The target was a DUF2945 domain-containing protein from Bdellovibrionota: MSSNKMYEIGDSIQWNWMGGIIKGEILEIYHQPVTKEIKGKSIKRNGSSEKPAFLVRSEAGNLALKLVTEISRRSNKKSAAT

The starting antibody Fv was: VH: EVQLQESGPSLVKPSQTLSLTCSVTGDSRSTSYSSWIRKFPGNKLEYMGYIRSRGKTYYHPSLKSRISITRDTSKNQYYLQLNSVTTEDTATYYCARDLQDYWGQGTSVTVSS VL: DIVLTQSPATLSVTPGDSVSLSCRASQSLQGDLHWYQQKSHESPRLLIKYTSMLTSGIPSRFSGSGSGTDFTLSINSVETEDFGMYFCQQFDFANQTFGGGTKLEIK

Structure prediction before any mutation:
């Protein structure tokens, strides 16, 4: 199974924001275009069967909409090479 | 449209195992998770646990010694087993999907001699 | 364990009134507070997700707010179909807790 293609609700993931890595988890998965109001702003992602969109929440509690191409998996154990 | 329906016995004797089935229609996606929730007399809700699409489970700590949640993905069914029941397990049992966007109709279970 | 305390236990109102239902958490939450309605002989129905996100198909007279330990469900101009039980729920995949409920009833 391709681990980066088979996300499920509750998976630990990360994404880039302003040059840094934001850690969080998947709350919802959309296989069609989706629009959400987040912090008073209308945010849209054009999800599809091939490139789903995700409602995600950071460790700080902030919500975001991301396409599958904008996120990656997190392991529970970090690489020892830091 | 997703629909869930609970089934199983309405009466179970103390010390026996309660076994319930949740049948799901209208949803073939493998990315969802399924939950069991119960409502006691007096309108108190208790979250019992979930099973993720890949089969990983979580059980509420108060039930962990007695509960099992399993699934059969080919039948799109989820199962609850609750061992060693007492009258305190009398409740309406619900299955639910994802962040409880979808709920079954509930099945009333009485535990009595 | 997280405890959710809902108040009041019962709220008697006339259709057209605007009301607020309180849910207080025993420790700060990360926005994982959800609201459900349950009418007599029906299953619970999700109203509000993640503190303030209205669920699709729910009337806009419902809204949610709050942060930290204090959360509120507001119903602007109660309609006769709104009477029933209201529950808050804290949900993350490690902990899931329901509040004790508020009964909204006709005066």
């Amino acid at each position: 199974m391709s681990s980066n293609k088979m996300y499920e609700i509750g998976d630990s993931i990360q994404w880039n924001w302003m040059g840094g890595i934001i850690k969080g988890e998947i709350l919802e998965i959309y296989h069609q275009p989706v629009t959400k109001e987040i912090k008073g702003k209308s945010i849209k992602r054009n999800g599809s069967s091939e490139k789903p969109a995700f409602l995600v929440r950071s460790e700080a509690g902030n919500l975001a909409l991301k396409l599958v191409t904008e996120i990656s998996r997190r392991s529970n154990k970090k690489s020892a090479a830091t | 449209e997703v629909q869930l329906q609970e089934s199983g016995p309405s009466l179970v004797k103390p010390s026996q195992t309660l076994s319930l089935t949740c049948s799901v229609t209208g949803d073939s996606r493998s990315t969802s998770y399924s939950s069991w929730i119960r409502k006691f007399p007096g309108n108190k809700l208790e979250y019992m646990g979930y099973i993720r699409s890949r089969g990983k489970t979580y059980y509420h700590p108060s039930l962990k010694s007695r509960i099992s949640i399993t699934r059969d993905t080919s039948k799109n069914q989820y199962y609850l087993q609750l061992n060693s029941v007492t009258t305190e397990d009398t409740a309406t049992y619900y299955c639910a999907r994802d962040l409880q966007d979808y709920w079954g109709q509930g099945t009333s279970v009485t535990v009595s001699s | 364990d997280i405890v959710l305390t809902q108040s009041p236990a019962t709220l008697s109102v006339t259709p057209g009134d605007s009301v607020s239902l309180s849910c207080r958490a025993s420790q700060s939450l990360q926005g994982d507070l959800h609201w459900y309605q349950q009418k007599s002989h029906e299953s619970p129905r999700l109203l509000i997700k993640y503190t303030s996100m209205l669920t699709s198909g729910i009337p806009s007279r419902f809204s949610g707010s709050g942060s930290g330990t204090d959360f509120t469900l507001s119903i602007n101009s109660v309609e006769t179909e709104d009477f029933g039980m209201y529950f808050c729920q804290q949900f993350d995949f490690a902990n899931q807790t329901f509040g004790g409920g508020t009964k909204l009833e006709i005066k």

The site combined the target loop M6–I9 with strand residues including G10, D11, E25–Y30, K36, L55, R57 and L63, mixing acidic, basic and hydrophobic side chains. Antibody residues carry H: or L: for the heavy or light chain, target residues have no prefix, and numbering is sequential along each chain. All structures and binding effects here were computed, not measured.

The first variant combined H:S53A and H:D98N. In CDR-H2, H:S53 had hydrogen-bonded to E8, while H:D98 in CDR-H3 had rested against I9. The modelled interface improved, and this became the parent sequence. The alanine packed against E8 and the asparagine only grazed I9. Removing a negative charge beside a hydrophobic residue may have helped, but neither swap was tested alone.

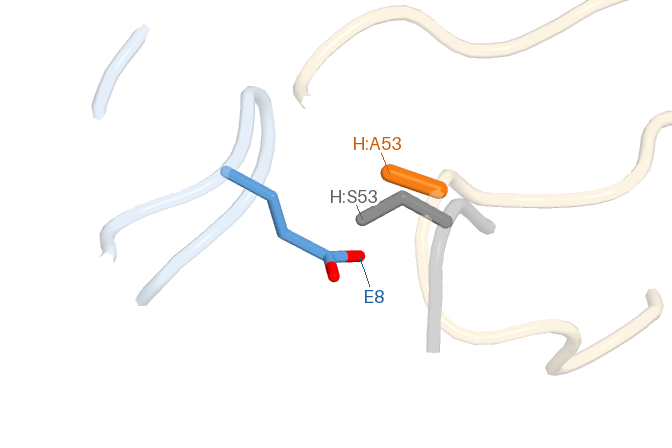
H:S53A beside E8, with the old side chain gray, the new one orange and target residues blue. Here and below, any dashes link polar atoms that lie close in one sampled model; the text goes by what most predictions agree on, which may be fewer bonds.

Next came H:S32L with L:Y50G. H:S32 had brushed I9, and L:Y50 in CDR-L2 had covered L27, L55 and L63 while hydrogen-bonding to E28. The pair came out far behind in the prediction, with no reliable pose. Glycine probably left that hydrophobic patch bare, though the leucine could also have contributed.

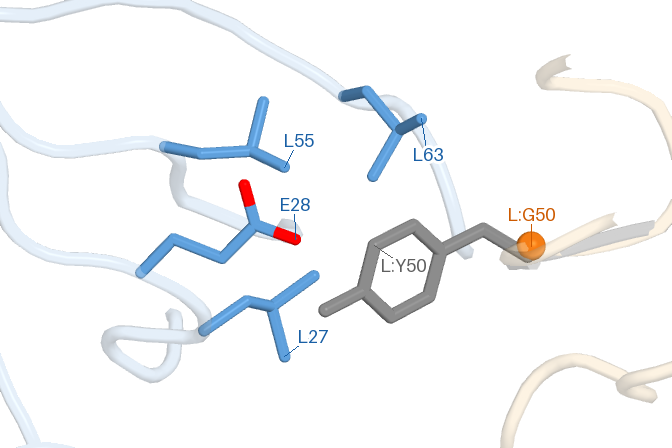
L:Y50G overlaid on the parent pose, with L27, E28, L55 and L63.

L:F93D replaced a CDR-L3 ring that had lain against I9 and G10. Predicted affinity fell sharply, and the complex could not be placed with confidence. A short, charged side chain was probably a poor cover for this nonpolar surface.

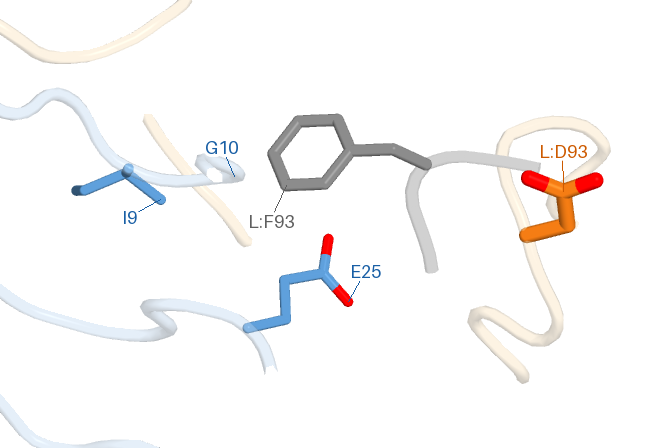
L:F93D overlaid on the parent pose, with I9, G10 and E25.

H:R52L was paired with L:Y50R. H:R52 in CDR-H2 had formed salt bridges with E8 and D11 and hydrogen bonds to the I9 and G10 backbone; L:Y50 had covered the leucine patch. The swaps were predicted to weaken binding greatly, leaving the pose uncertain. Both plausibly mismatched their surroundings, putting a hydrocarbon beside acids and a charge beside leucines.

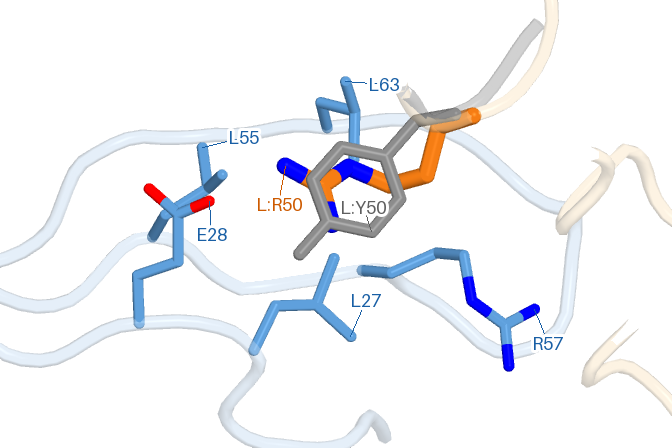
L:Y50R overlaid on the parent pose, with L27, E28, L55, R57 and L63.

Another variant carried H:R54L and L:F93S. H:R54 had paired with E8 and D11 and bonded to the M6 backbone, despite lying near R73; L:F93 had contacted I9 and G10. Predicted affinity decreased steeply, and no dependable pose emerged. Losing the salt bridges, the ring or both could explain it.

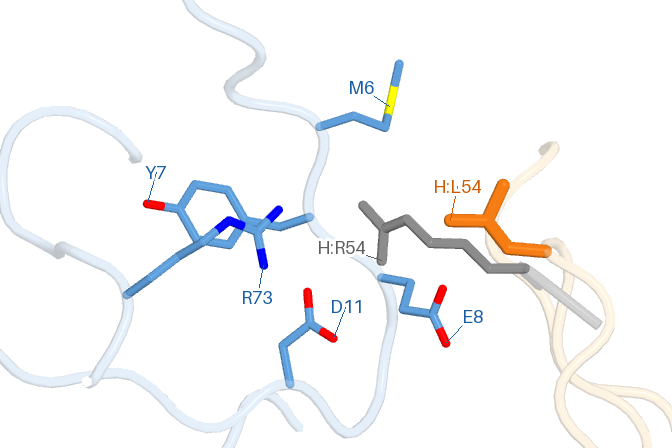
H:R54L overlaid on the parent pose, with M6, E8, D11 and R73.

L:D32S and L:T55V altered a CDR-L1 aspartate that had formed a salt bridge with R57 and a CDR-L2 threonine with no lasting target contact. Predicted affinity rose, and both swaps entered the parent sequence. The serine only skimmed R57, the valine made no steady contact, and L:Q30 gained packing against A60. The salt bridge seemed dispensable, but these contacts did not clearly explain the gain.

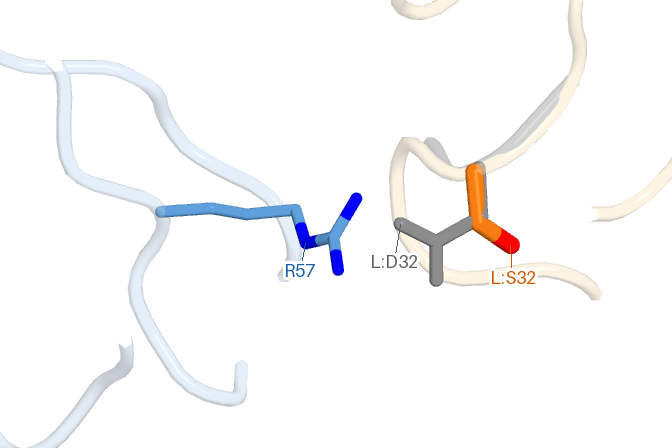
L:D32S beside R57.

H:Y33L changed a CDR-H1 tyrosine that had packed against I9. It came out ahead in the prediction and was carried forward. Leucine kept the I9 contact, and packing appeared between H:N98 and I9, H:L99 and L27, and L:Y50 and E28, although L:Q30 lost A60. The smaller hydrophobic side chain may have let neighbouring loops settle closer.

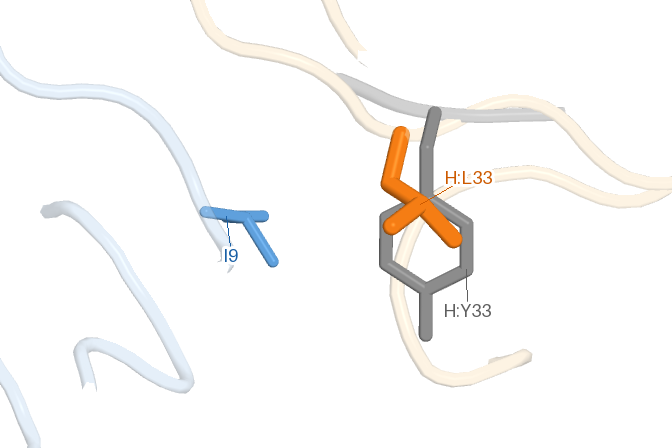
H:Y33L beside I9.

L:K49T was tried with L:F91L. The framework residue L:K49 had made a salt bridge with E28 while sitting near K36, and L:F91 had only brushed R57. The modelled interface deteriorated severely, with no trustworthy pose. Threonine could not replace the lysine's charge, a plausible cause that this pair did not isolate.

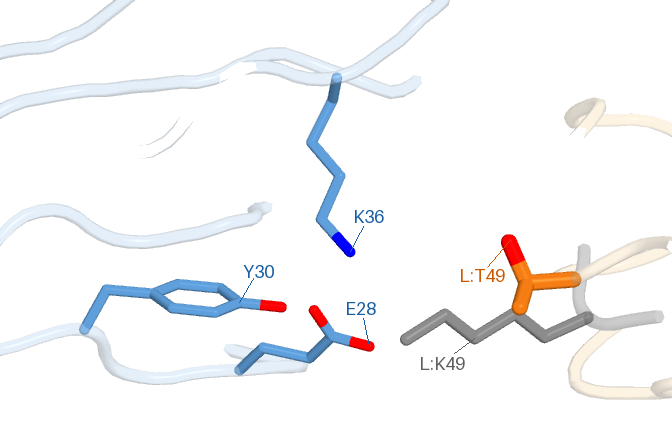
L:K49T with E28, Y30 and K36.

H:R29H and H:R52H replaced a CDR-H1 arginine hydrogen-bonded to the target's H31 and the arginine bridging E8 and D11. Predicted affinity fell a long way. H:H29 lay against Q32, H:H52 touched E8 and I9 without salt bridges, and H:T31 lost its backbone hydrogen bond to I9. Histidine, shorter and mostly neutral, probably could not hold the acidic residues.

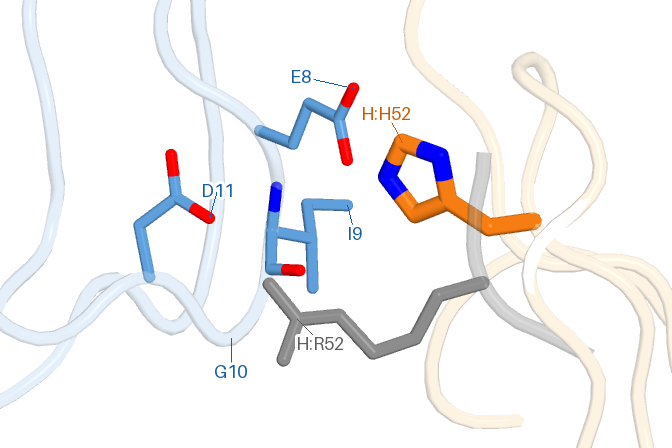
H:R52H with E8, I9, G10 and D11.

L:Y50S and L:D92S removed the ring over the leucine patch and a CDR-L3 aspartate that had paired with R57 while lying near E25. This variant finished far behind in the prediction, its placement unresolved. Serine kept a hydroxyl at L:50 but presumably lacked tyrosine's reach and surface; the lost R57 bridge may have added to the cost.

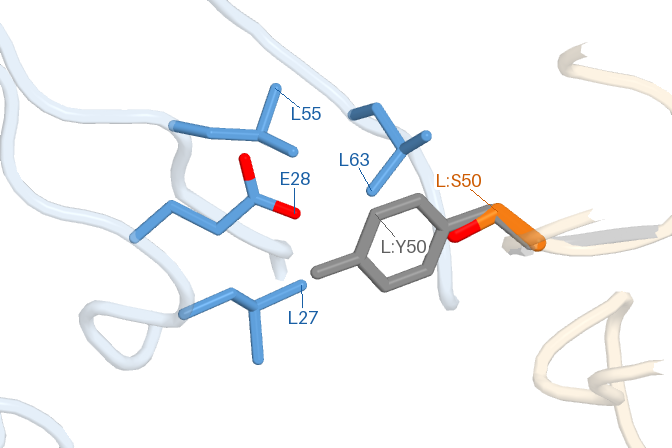
L:Y50S overlaid on the parent pose, with L27, E28, L55 and L63.

H:S30D was combined with L:F91L, at positions that had only grazed M6 and R57, respectively. Predicted affinity decreased. The aspartate found no steady partner, the leucine still grazed R57, and L:F93 lost I9 and G10. L:F91 may have supported that nearby ring. The milder outcome here also suggested that L:K49T had contributed to the earlier large drop.

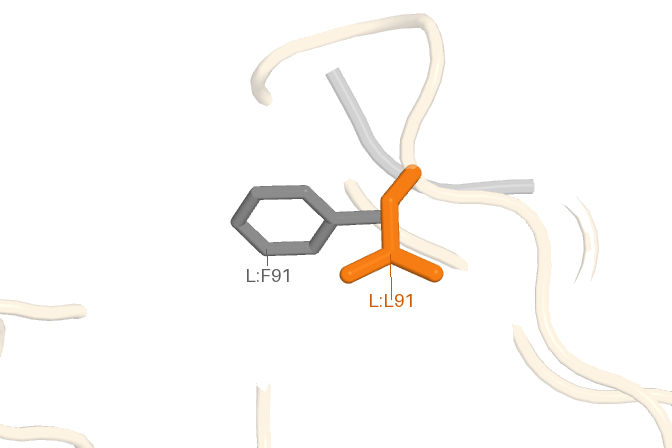
L:F91L, with no target residue close enough to be drawn.

H:R29S and H:R52Y again changed the arginines facing H31 and the E8/D11 pair. The modelled interface deteriorated markedly. The serine had no lasting contact, the tyrosine merely brushed E8, I9 and G10, and the H:T31 backbone bond disappeared. Bulk apparently did not substitute for charge at H:52, though the loss at H:29 may also have mattered.

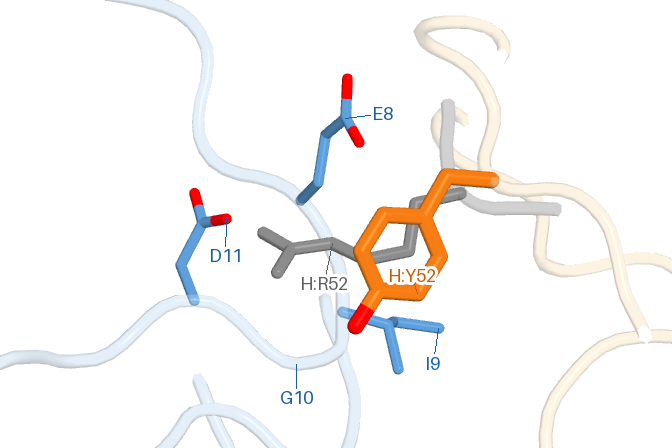
H:R52Y with E8, I9, G10 and D11.

L:F93A trimmed a ring that by then spanned I9, G10, E25 and L27. This single swap was predicted to weaken binding substantially. Alanine made no steady contact, and new heavy-chain hydrogen bonds to E8 and I9 did not compensate. Since a neutral replacement fared badly too, missing ring surface probably explained much of the L:F93D result.

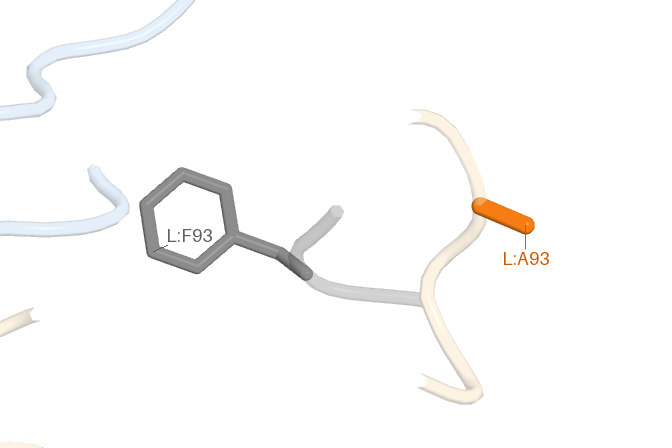
L:F93A with the parent overlaid on the new pose and no target residue near enough to draw.

H:R52T and L:F93V changed the E8/D11-binding arginine and that same ring together. Predicted affinity fell heavily, and the pose shifted. Threonine hydrogen-bonded to E8 without any salt bridge, while valine only grazed T82. Both side chains were probably too short to maintain the original contacts.

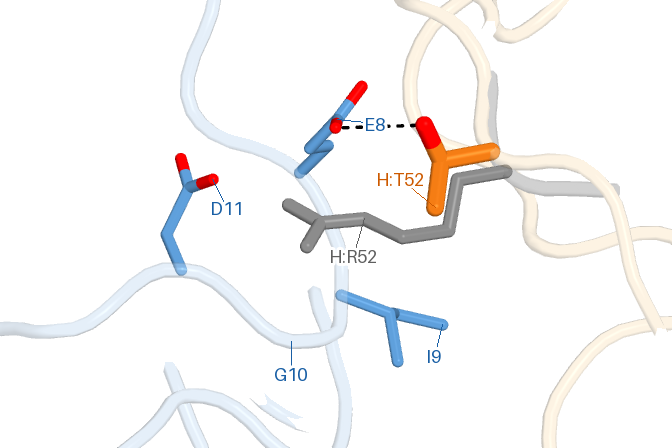
H:R52T with E8, I9, G10 and D11.

H:A53V and H:L99R replaced the alanine against E8 and the CDR-H3 leucine against L27. The pair came out well behind in the prediction, by a large margin. The valine's backbone bonded to E8 and the arginine formed a salt bridge with E25, but H:T31 lost its backbone bond to I9 and its packing on E8 and I29. The added bulk may have displaced CDR-H1, outweighing the new charge pair.

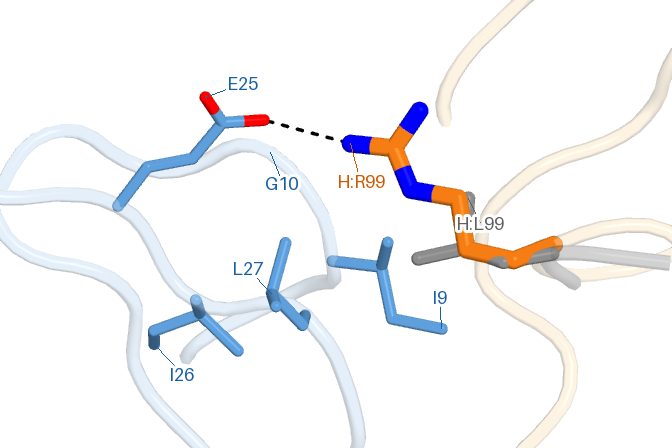
H:L99R with I9, G10, E25, I26 and L27.

H:N98S shortened the asparagine that had packed against I9. Predicted affinity was essentially unchanged, and the parent sequence was retained. Serine touched I9 only lightly, suggesting that this contact contributed little.

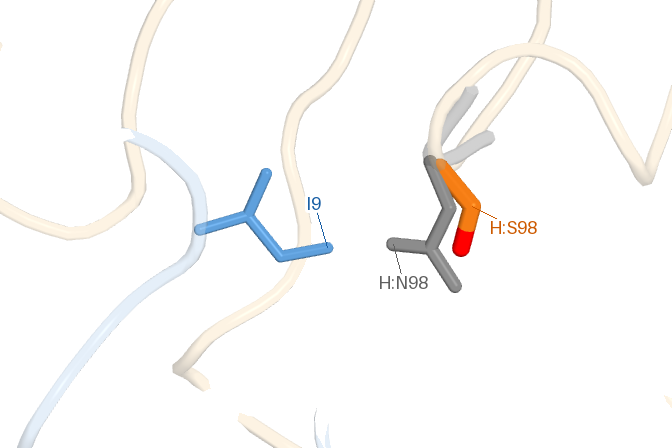
H:N98S beside I9.

The best design carried H:Y33L, H:S53A, H:D98N, L:D32S and L:T55V, and came out far ahead of the start in the prediction, with a confidently modelled interface: VH: EVQLQESGPSLVKPSQTLSLTCSVTGDSRSTSLSSWIRKFPGNKLEYMGYIRARGKTYYHPSLKSRISITRDTSKNQYYLQLNSVTTEDTATYYCARNLQDYWGQGTSVTVSS VL: DIVLTQSPATLSVTPGDSVSLSCRASQSLQGSLHWYQQKSHESPRLLIKYTSMLVSGIPSRFSGSGSGTDFTLSINSVETEDFGMYFCQQFDFANQTFGGGTKLEIK

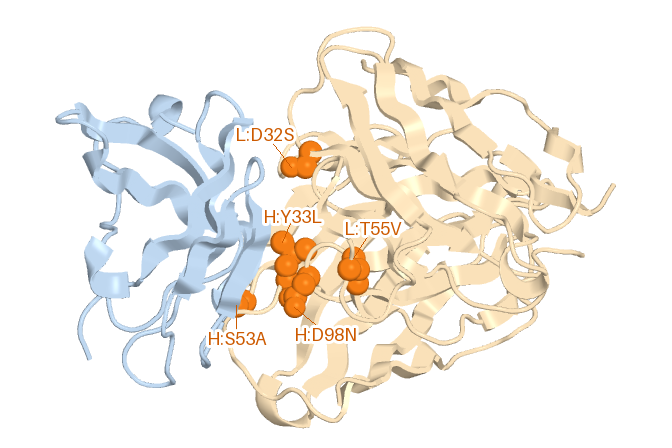
The final complex, with the target pale blue, the binder pale orange and side chains that differ from the start as orange spheres.

Overall, the predictions favored long, positive side chains facing the target's acids: H:R52 and H:R54 at E8 and D11, and L:K49 at E28. They favored aromatic cover for its hydrophobic surfaces, with L:F93 across I9, G10 and L27, and L:Y50 over L27, L55 and L63, where it also bonded to E28. The evidence was most direct for L:F93, since the others were changed only in pairs.

Around these anchors, the predictions favored leucine at H:33 against I9, an intact H:T31 backbone bond to I9, and keeping H:L99 against L27. Small neutral residues were accommodated at H:53, H:98 and L:32. They disfavored shrinking either ring, replacing the charged anchors, or adding a salt bridge at the expense of existing packing and backbone bonds.